# Substitutions in a minibinder against a *Candida albicans* lipid transfer protein

The target is the phosphatidylglycerol/phosphatidylinositol transfer protein of *Candida albicans*.

Target sequence: TKPIPGDSPIEVCDASEKQLLHLDEVIVTPNPPVAGQNLTFTAVGTLDKTIEEGAYVEVEVRYGFIKLIHQTYDLCEEIVKVDLQCPIKSGKQTITKNVEIPEEVPPGKYLVVARAYTKDDEYITCLTATIIFPVQ

Starting minibinder sequence: RRELRERRERMFREFMDEVLREGGEAFEELWQELLDKFEEQADEFDDEDIRLLYRMATEYYREYKRRYQ

Predicted structure:
């Protein structure tokens, strides 16, 4: 993986592959994330190509060996949650999102991988994060 | 296959009940030991088994917090 500037647990996966999104900074507050607290995610980057309807994101979330999520989502539906809509114009993009983490999250190591693609199967980005929640 | 799943569920609950009884600092170590044990058997689990395990883990952790916080 390749680190991203900023204070966050997020890194770029599959970094040897050409990716349309180039992240300049990702900040996650608090870092590390804390169960039971809201988390603010801020990302700044540059997008090489306008993203149209039909784009998708594959998300895998694992808790140790347990695959909690392994699904493909419509990217254009999901970005509404961060106040964006398709088409996502090429050029500079900035997003900020608040995420609520439940207090009763089982302790342990969580691995998140998200791979986003255009409708024509071009790689937009691969992002991964490893998050450890201790017993509280 | 259903009988096997039910037997595994019962075994998990019995083990977690013991983990809850011991509580405190031992909880984290025993919790990791349980996860390692099920990982050794991972090939025998389908997606439904895996989701059940996570739901049960969540349930027991909630009870742990209730008892020890």
């Amino acid at each position: 993986t390749k680190p991203i500037p900023g204070d966050s647990p997020i890194e770029v996966c599959d970094a040897s592959e050409k990716q349309l999104l180039h992240l300049d900074e990702v900040i996650v507050t608090p870092n590390p994330p804390v169960a039971g607290q809201n988390l603010t995610f801020t990302a700044v980057g540059t997008l090489d190509k306008t993203i149209e309807e039909g784009a998708y994101v594959e998300v895998e979330v694992r808790y140790g060996f347990i695959k909690l999520i392994h699904q493909t989502y419509d990217l254009c539906e999901e970005i509404v949650k961060v106040d964006l809509q398709c088409p996502i114009k090429s050029g500079k993009q900035t997003i900020t999102k608040n995420v609520e983490i439940p207090e009763e999250v089982p302790p342990g190591k969580y691995l998140v991988v998200a791979r986003a693609y255009t409708k024509d199967d071009e790689y937009i980005t691969c992002l991964t994060a490893t998050i450890i929640f201790p017993v509280q | 296959r259903r009988e096997l799943r039910e037997r595994r569920e019962r075994m998990f609950r019995e083990f977690m009940d013991e983990v809850l009884r011991e509580g405190g600092e031992a909880f984290e170590e025993l919790w990791q030991e349980l996860l390692d044990k099920f990982e050794e058997q991972a090939d025998e689990f389908d997606d439904e088994d895996i989701r059940l395990l996570y739901r049960m883990a969540t349930e027991y952790y909630r009870e742990y917090k209730r008892r020890y916080q």

All structures and outcomes described here are computed predictions, and none has been tested in the laboratory.

## 1. Ile50Lys + Tyr54Phe

Both substitutions fall in helix 3 of the starting binder, which cannot be placed reliably on the target. The variant ranks higher and becomes the template, the best design so far, on which further substitutions are made. Lys50 lies against target Phe65 and Ile66, while Phe54 sits among target Tyr63, Leu68, Pro106 and Tyr110. This largely nonpolar patch may prefer a ring without a hydroxyl, although either substitution could be responsible.

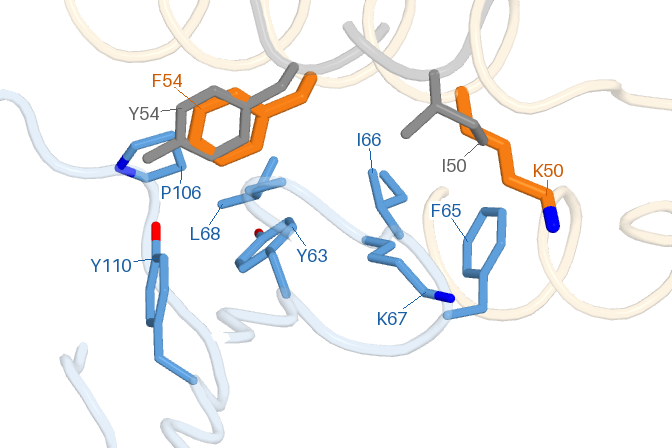
Ile50Lys + Tyr54Phe, with old side chains in gray, new ones in orange and target residues, including Tyr63, Phe65, Ile66 and Pro106, in blue. Throughout, dashed lines are the polar contacts of just the one model drawn; a bond that most other predictions lack is treated as absent in the text.

## 2. Leu30Asp + Glu44Ile + Thr58Ala

Binder Thr58, in helix 3, touches target Pro106, whereas Leu30 and Glu44, in helix 2, make no lasting target contact. Predicted binding is essentially unchanged, and the template is retained. Ala58 still meets the proline and the other two remain off the interface, suggesting that the threonine hydroxyl is dispensable.

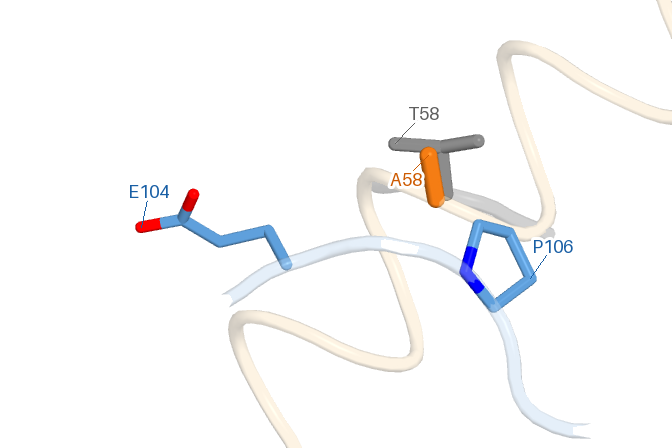
Thr58Ala beside target Glu104 and Pro106.

## 3. Leu35Tyr + Thr58Trp

Aromatic residues replace binder Leu35, which rests on target Tyr63 from helix 2, and Thr58, which meets target Pro106. The variant ranks lower and is set aside. No reliable binding mode emerges, so contacts cannot show which substitution is at fault.

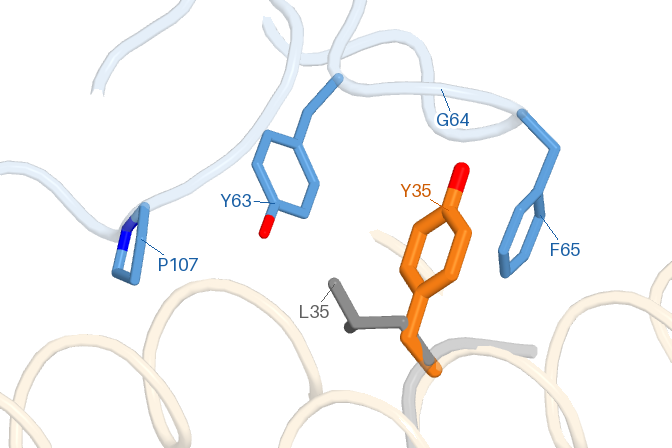
Leu35Tyr with target Tyr63, Gly64, Phe65 and Pro107.

## 4. Glu28Leu + Trp31Val

In binder helix 2, Glu28 touches target Val135, while Trp31 lies against target Pro107 and hydrogen-bonds to its backbone and to target Tyr63. Predicted binding is weaker than the template's. The complex again becomes uncertain, plausibly because valine offers neither the indole's broad surface nor its hydrogen-bond donor, though Leu28 may contribute.

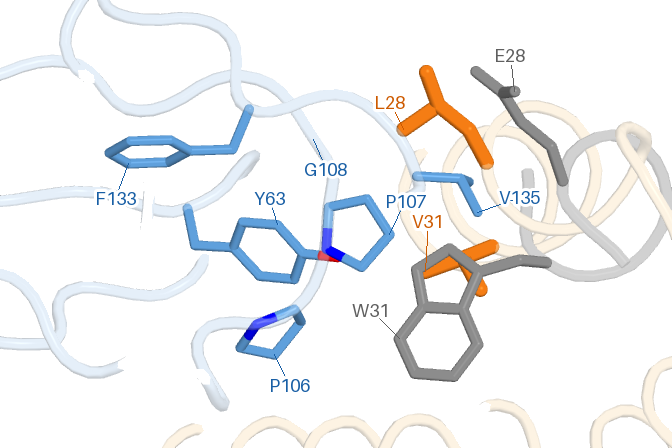
Glu28Leu + Trp31Val near target Tyr63, Pro106, Pro107 and Val135.

## 5. Glu22Arg + Phe38Leu + Ala57Leu

Binder Phe38 (helix 2) only grazes target Phe65, as Ala57 (helix 3) does target Pro106; Glu22 (helix 1) has no stable target partner. Predicted binding is greatly improved, and all three substitutions enter the template. Leu38 now packs against target Phe65, joined by binder Leu53, while Leu57 brushes target Tyr63, Ile66 and Pro106. Arg22 stays off the interface. A closer nonpolar fit around the target's Phe65 ring is a likely explanation, but no substitution is isolated.

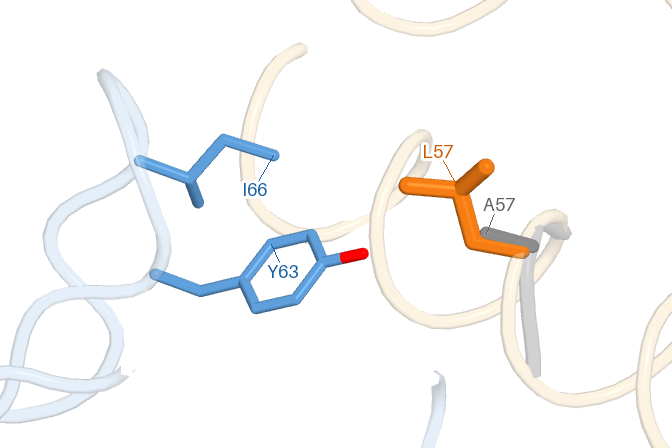
Ala57Leu beside target Tyr63 and Ile66.

## 6. Trp31Leu + Arg62Tyr

Binder Trp31 covers target Pro106 and Pro107 and bonds to the latter's backbone, while Arg62, in helix 3, forms a salt bridge with target Glu104. Replacing both is predicted to be deleterious. Leu31 keeps only the packing against Pro107, and Tyr62 makes no lasting contact. Losing both polar interactions probably outweighs the packing gained by binder Leu57 and Thr58.

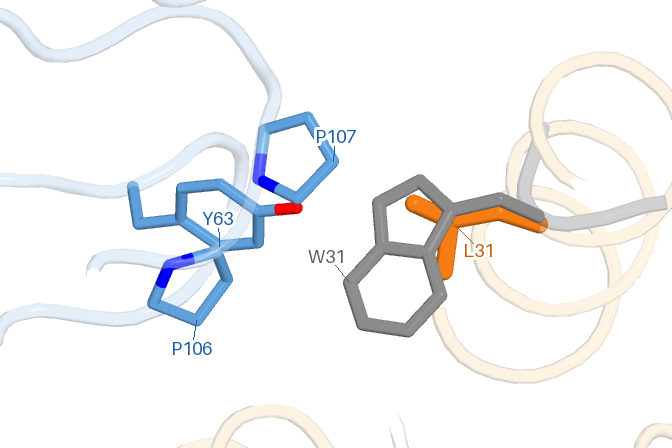
Trp31Leu with target Tyr63, Pro106 and Pro107.

## 7. Trp31Tyr + Phe54Leu

This variant alters binder Trp31, on the target's proline pair, and Phe54, which contacts target Tyr63, Ile66, Leu68, Pro106 and Tyr110. It ranks far lower than the template. Tyr31 preserves the backbone hydrogen bond to target Pro107 but leaves Pro106, and Leu54 reaches only target Tyr63 and Leu68. The smaller side chains probably leave this hydrophobic patch poorly covered.

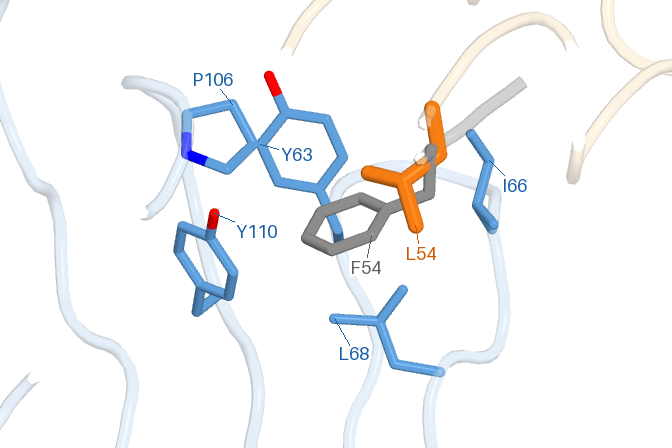
Phe54Leu among target Tyr63, Ile66, Leu68, Pro106 and Tyr110.

## 8. Glu28Met + Leu38Val

Binder Glu28 contacts target Val135, and Leu38 contacts target Phe65. With both replaced, predicted binding is much weaker. The new residues keep those partners, and Met28 also reaches target Pro107, but binder Trp31 loses its packing and hydrogen bond there. Methionine may displace the tryptophan; the shorter, β-branched valine may also suit the helix less well.

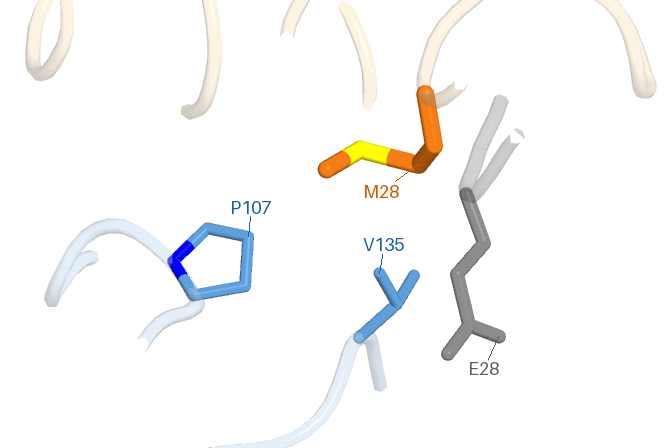
Glu28Met beside target Pro107 and Val135.

## 9. Val19Ile + Glu44Ile + Lys65Arg

Of these binder residues, only Lys65, in helix 3, engages the target, through a salt bridge with Glu103. The combination ranks lower. Arg65 keeps the bridge, touches target Glu104 and hydrogen-bonds to the backbone of target Gln136, so its contacts do not explain the decline.

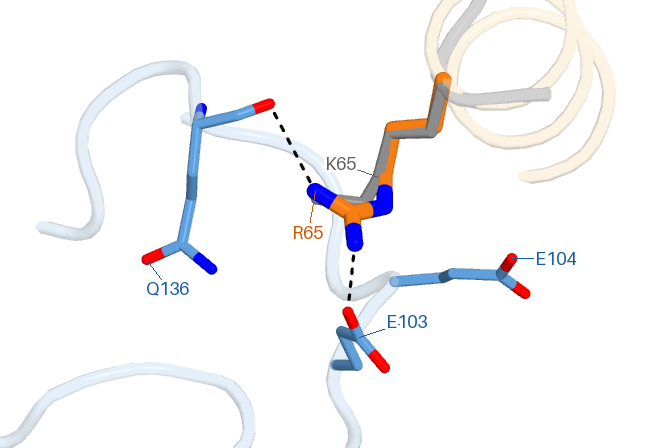
Lys65Arg with target Glu103, Glu104 and Gln136.

## 10. Phe12Ala + Lys65Arg

Binder Lys65, the partner of target Glu103, again becomes arginine, while Phe12, off the interface in helix 1, becomes alanine. Predicted binding is reduced. Arg65 once more keeps the bridge and bonds to target Gln136. Two declines suggest that lysine is preferable, although the accompanying substitutions could instead disturb the binder's fold.

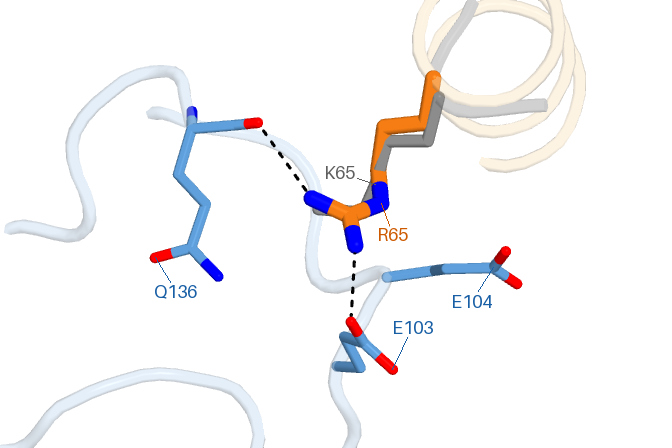
Lys65Arg near target Glu103, Glu104 and Gln136.

## 11. Glu28Ala + Leu52Glu

Binder Glu28 lies against target Val135, while Leu52, in helix 3, has no persistent target contact. The variant ranks slightly higher and becomes the template. Ala28 keeps the valine contact, and Glu52 gains no partner. Removing a charge beside a nonpolar residue without adding bulk may help, but Glu52 could also account for the small gain.

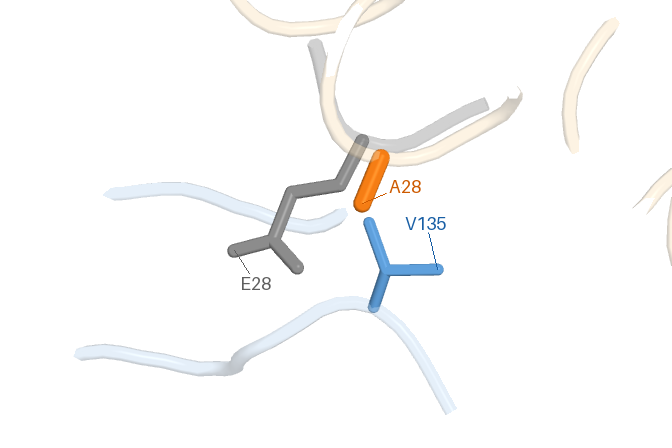
Glu28Ala beside target Val135.

## 12. Arg8Leu + Gly24Pro

Neither binder Arg8 (helix 1) nor Gly24 (helix 2) consistently touches the target. Their substitution is predicted to be neutral and is not carried forward. The new residues also lie off the interface, and contacts gained elsewhere bring no evident benefit.

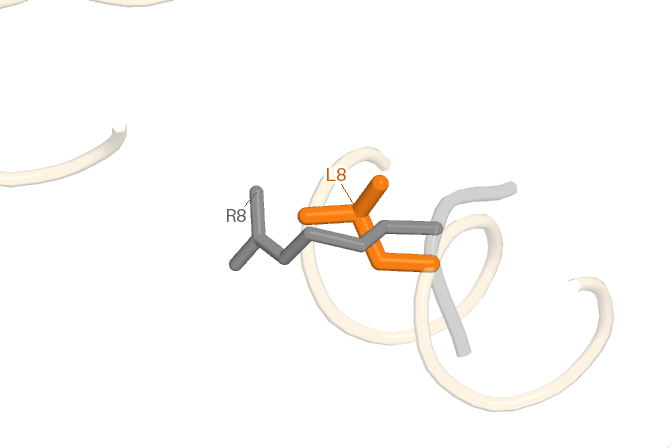
Arg8Leu, with no target residue near enough to be drawn.

## 13. Leu35Trp + Glu39Ile

Along binder helix 2, Leu35 meets target Tyr63 and Glu39 meets target Phe65. The variant ranks about level with the template, which is kept. Trp35 spreads across target Tyr63 through Ile66, and Ile39 stays on Phe65. Binder Leu38 loses that ring, however, so gains and losses may cancel.

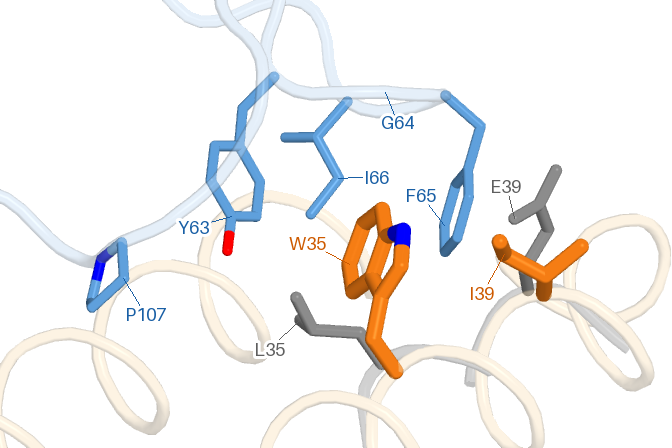
Leu35Trp + Glu39Ile with target Tyr63, Gly64, Phe65 and Ile66.

## 14. Phe27Leu + Glu39Met

In the same helix, Phe27 rests on target Val135 and Glu39 on target Phe65. Predicted binding is sharply reduced. Both replacements keep their partners, but other interactions lapse, including the salt bridge from binder Arg62 to target Glu104. Because position 39 accepts isoleucine in variant 13, loss of the Phe27 ring is the likelier cause, though this is unproven.

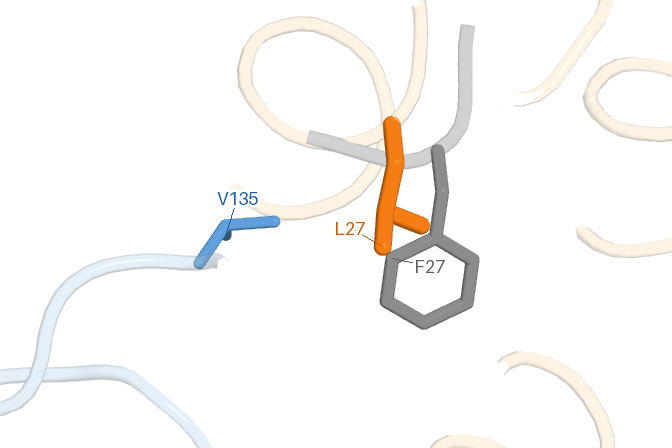
Phe27Leu beside target Val135.

## 15. Glu6Arg + Gln32Asp + Ala42Arg

Binder Ala42, in helix 2, touches target Phe65, while Glu6 and Gln32 lie off the interface. Predicted binding is about the same, and the template stands. Arg42 still contacts the ring, suggesting that this position has room for a long side chain but little use for it.

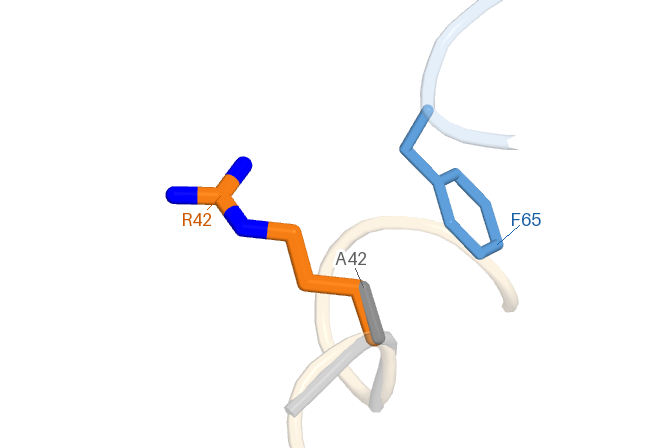
Ala42Arg next to target Phe65.

## 16. Trp31Tyr + Phe54Met

Tyrosine replaces binder Trp31 on the target prolines, and methionine replaces Phe54 in the adjoining hydrophobic patch. The pair is predicted to be strongly deleterious. Tyr31 hydrogen-bonds to target Tyr63 and Pro107, while Met54 retains target Tyr63, Ile66 and Leu68 but misses Pro106 and Tyr110. An aromatic ring may be needed to span the patch, although this variant and variant 7 both carry Trp31Tyr, which could itself be costly.

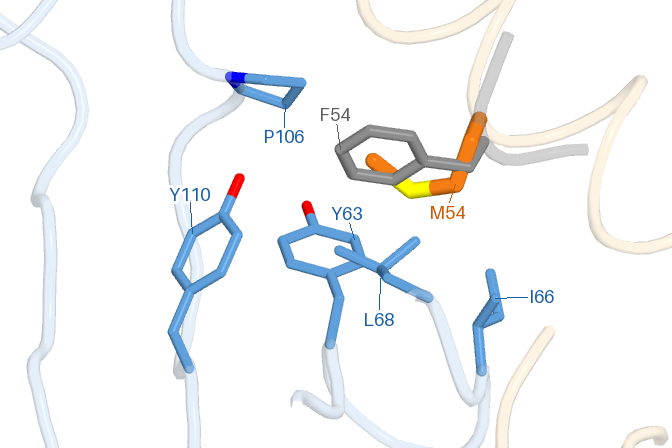
Phe54Met among target Tyr63, Ile66, Leu68, Pro106 and Tyr110.

## 17. Asp17Glu + Thr58Val

Binder Thr58 adjoins target Pro106, while Asp17, in helix 1, lacks a stable target contact. The substitutions are predicted to be neutral and are not retained. Glu17 remains uninvolved and the similarly shaped Val58 keeps the proline contact, again implying that the hydroxyl matters little.

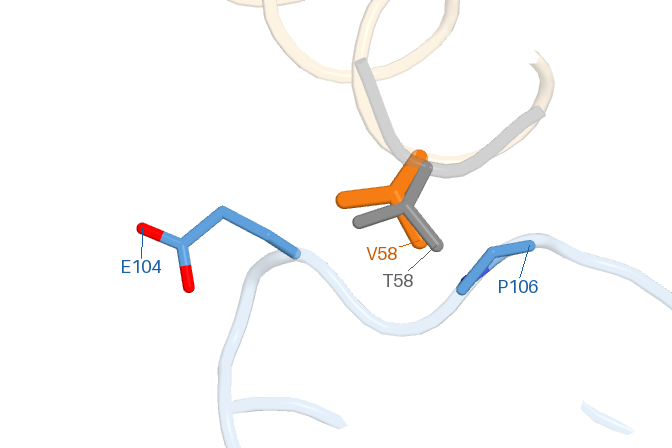
Thr58Val with target Glu104 and Pro106.

## 18. Ala28Val + Phe45Met + Leu53Met

Binder Ala28 meets target Val135. Leu53, in helix 3, packs against target Phe65, which the binder's loop residue Phe45 only skims. This variant ranks lower. Val28 and Met45 make similar contacts and Met53 adds target Ile66, but binder Lys50 and Phe54 both lose that residue, and Lys50 also leaves Phe65. Met53 may crowd its neighbours, though the other substitutions could contribute.

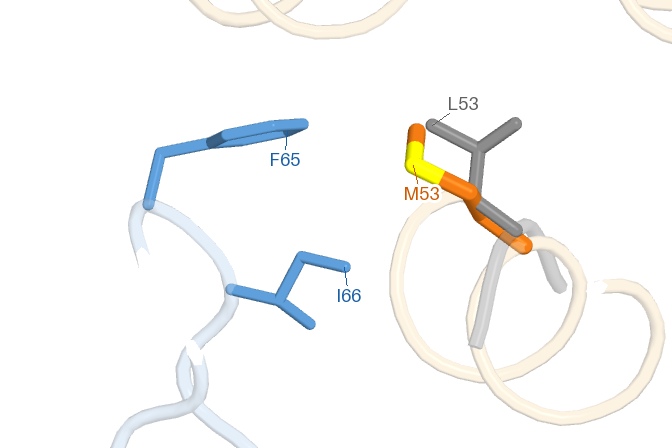
Leu53Met beside target Phe65 and Ile66.

## 19. Leu57Met + Thr58Phe

Binder Leu57 and Thr58 contact target Tyr63 and Pro106, respectively. Replacing them leaves predicted binding essentially unchanged. Met57 adds target Pro106 and Phe58 adds target Glu104, but binder Trp31 loses that proline and Arg62 its salt bridge. The larger side chains appear to trade one set of contacts for another.

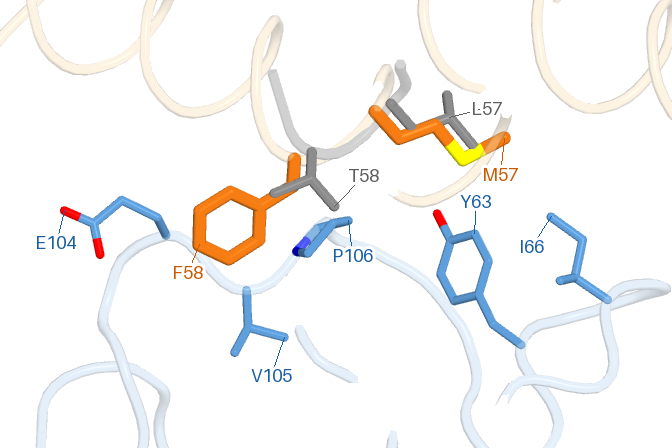
Leu57Met + Thr58Phe near target Tyr63, Glu104 and Pro106.

## The final design and the target's preferences

The best design overall is variant 11, which ranks far higher than the start and has a confidently predicted interface. It carries Glu22Arg + Glu28Ala + Phe38Leu + Ile50Lys + Leu52Glu + Tyr54Phe + Ala57Leu.

Final sequence: RRELRERRERMFREFMDEVLRRGGEAFAELWQELLDKLEEQADEFDDEDKRELFRMLTEYYREYKRRYQ

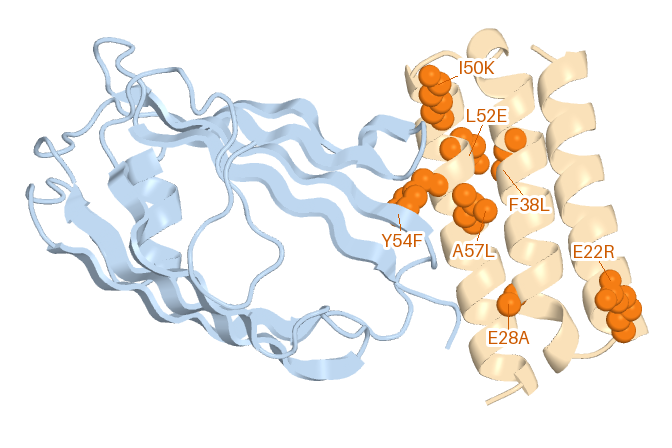
The final complex, with the target in pale blue, the binder in pale orange and side chains that differ from the start as orange spheres.

The predictions favor an aromatic centre on binder helices 2 and 3. Phe54 spans the target patch of Tyr63, Ile66, Leu68, Pro106 and Tyr110, while Trp31 covers the proline pair and bonds to its backbone. Binder Tyr61, never varied, lies along the same loop. Beside target Val135, the preferred combination is phenylalanine at binder position 27 and a small alanine at 28. Around target Tyr63, Phe65 and Ile66, it is leucine at binder positions 38, 53 and 57, with lysine at 50. Positive charges at binder Arg62 and Lys65 complement target Glu104 and Glu103.

Binder positions 42 and 58 accept varied side chains without predicted gain. The predictions disfavor variants that shrink the aromatics at 27, 31 or 54, enlarge Ala28, place valine at 38, alter the basic pair, or combine Tyr35 with Trp58, although each inference rests on substitutions made together. Added contacts bring no predicted benefit when they come at the expense of those already holding the interface.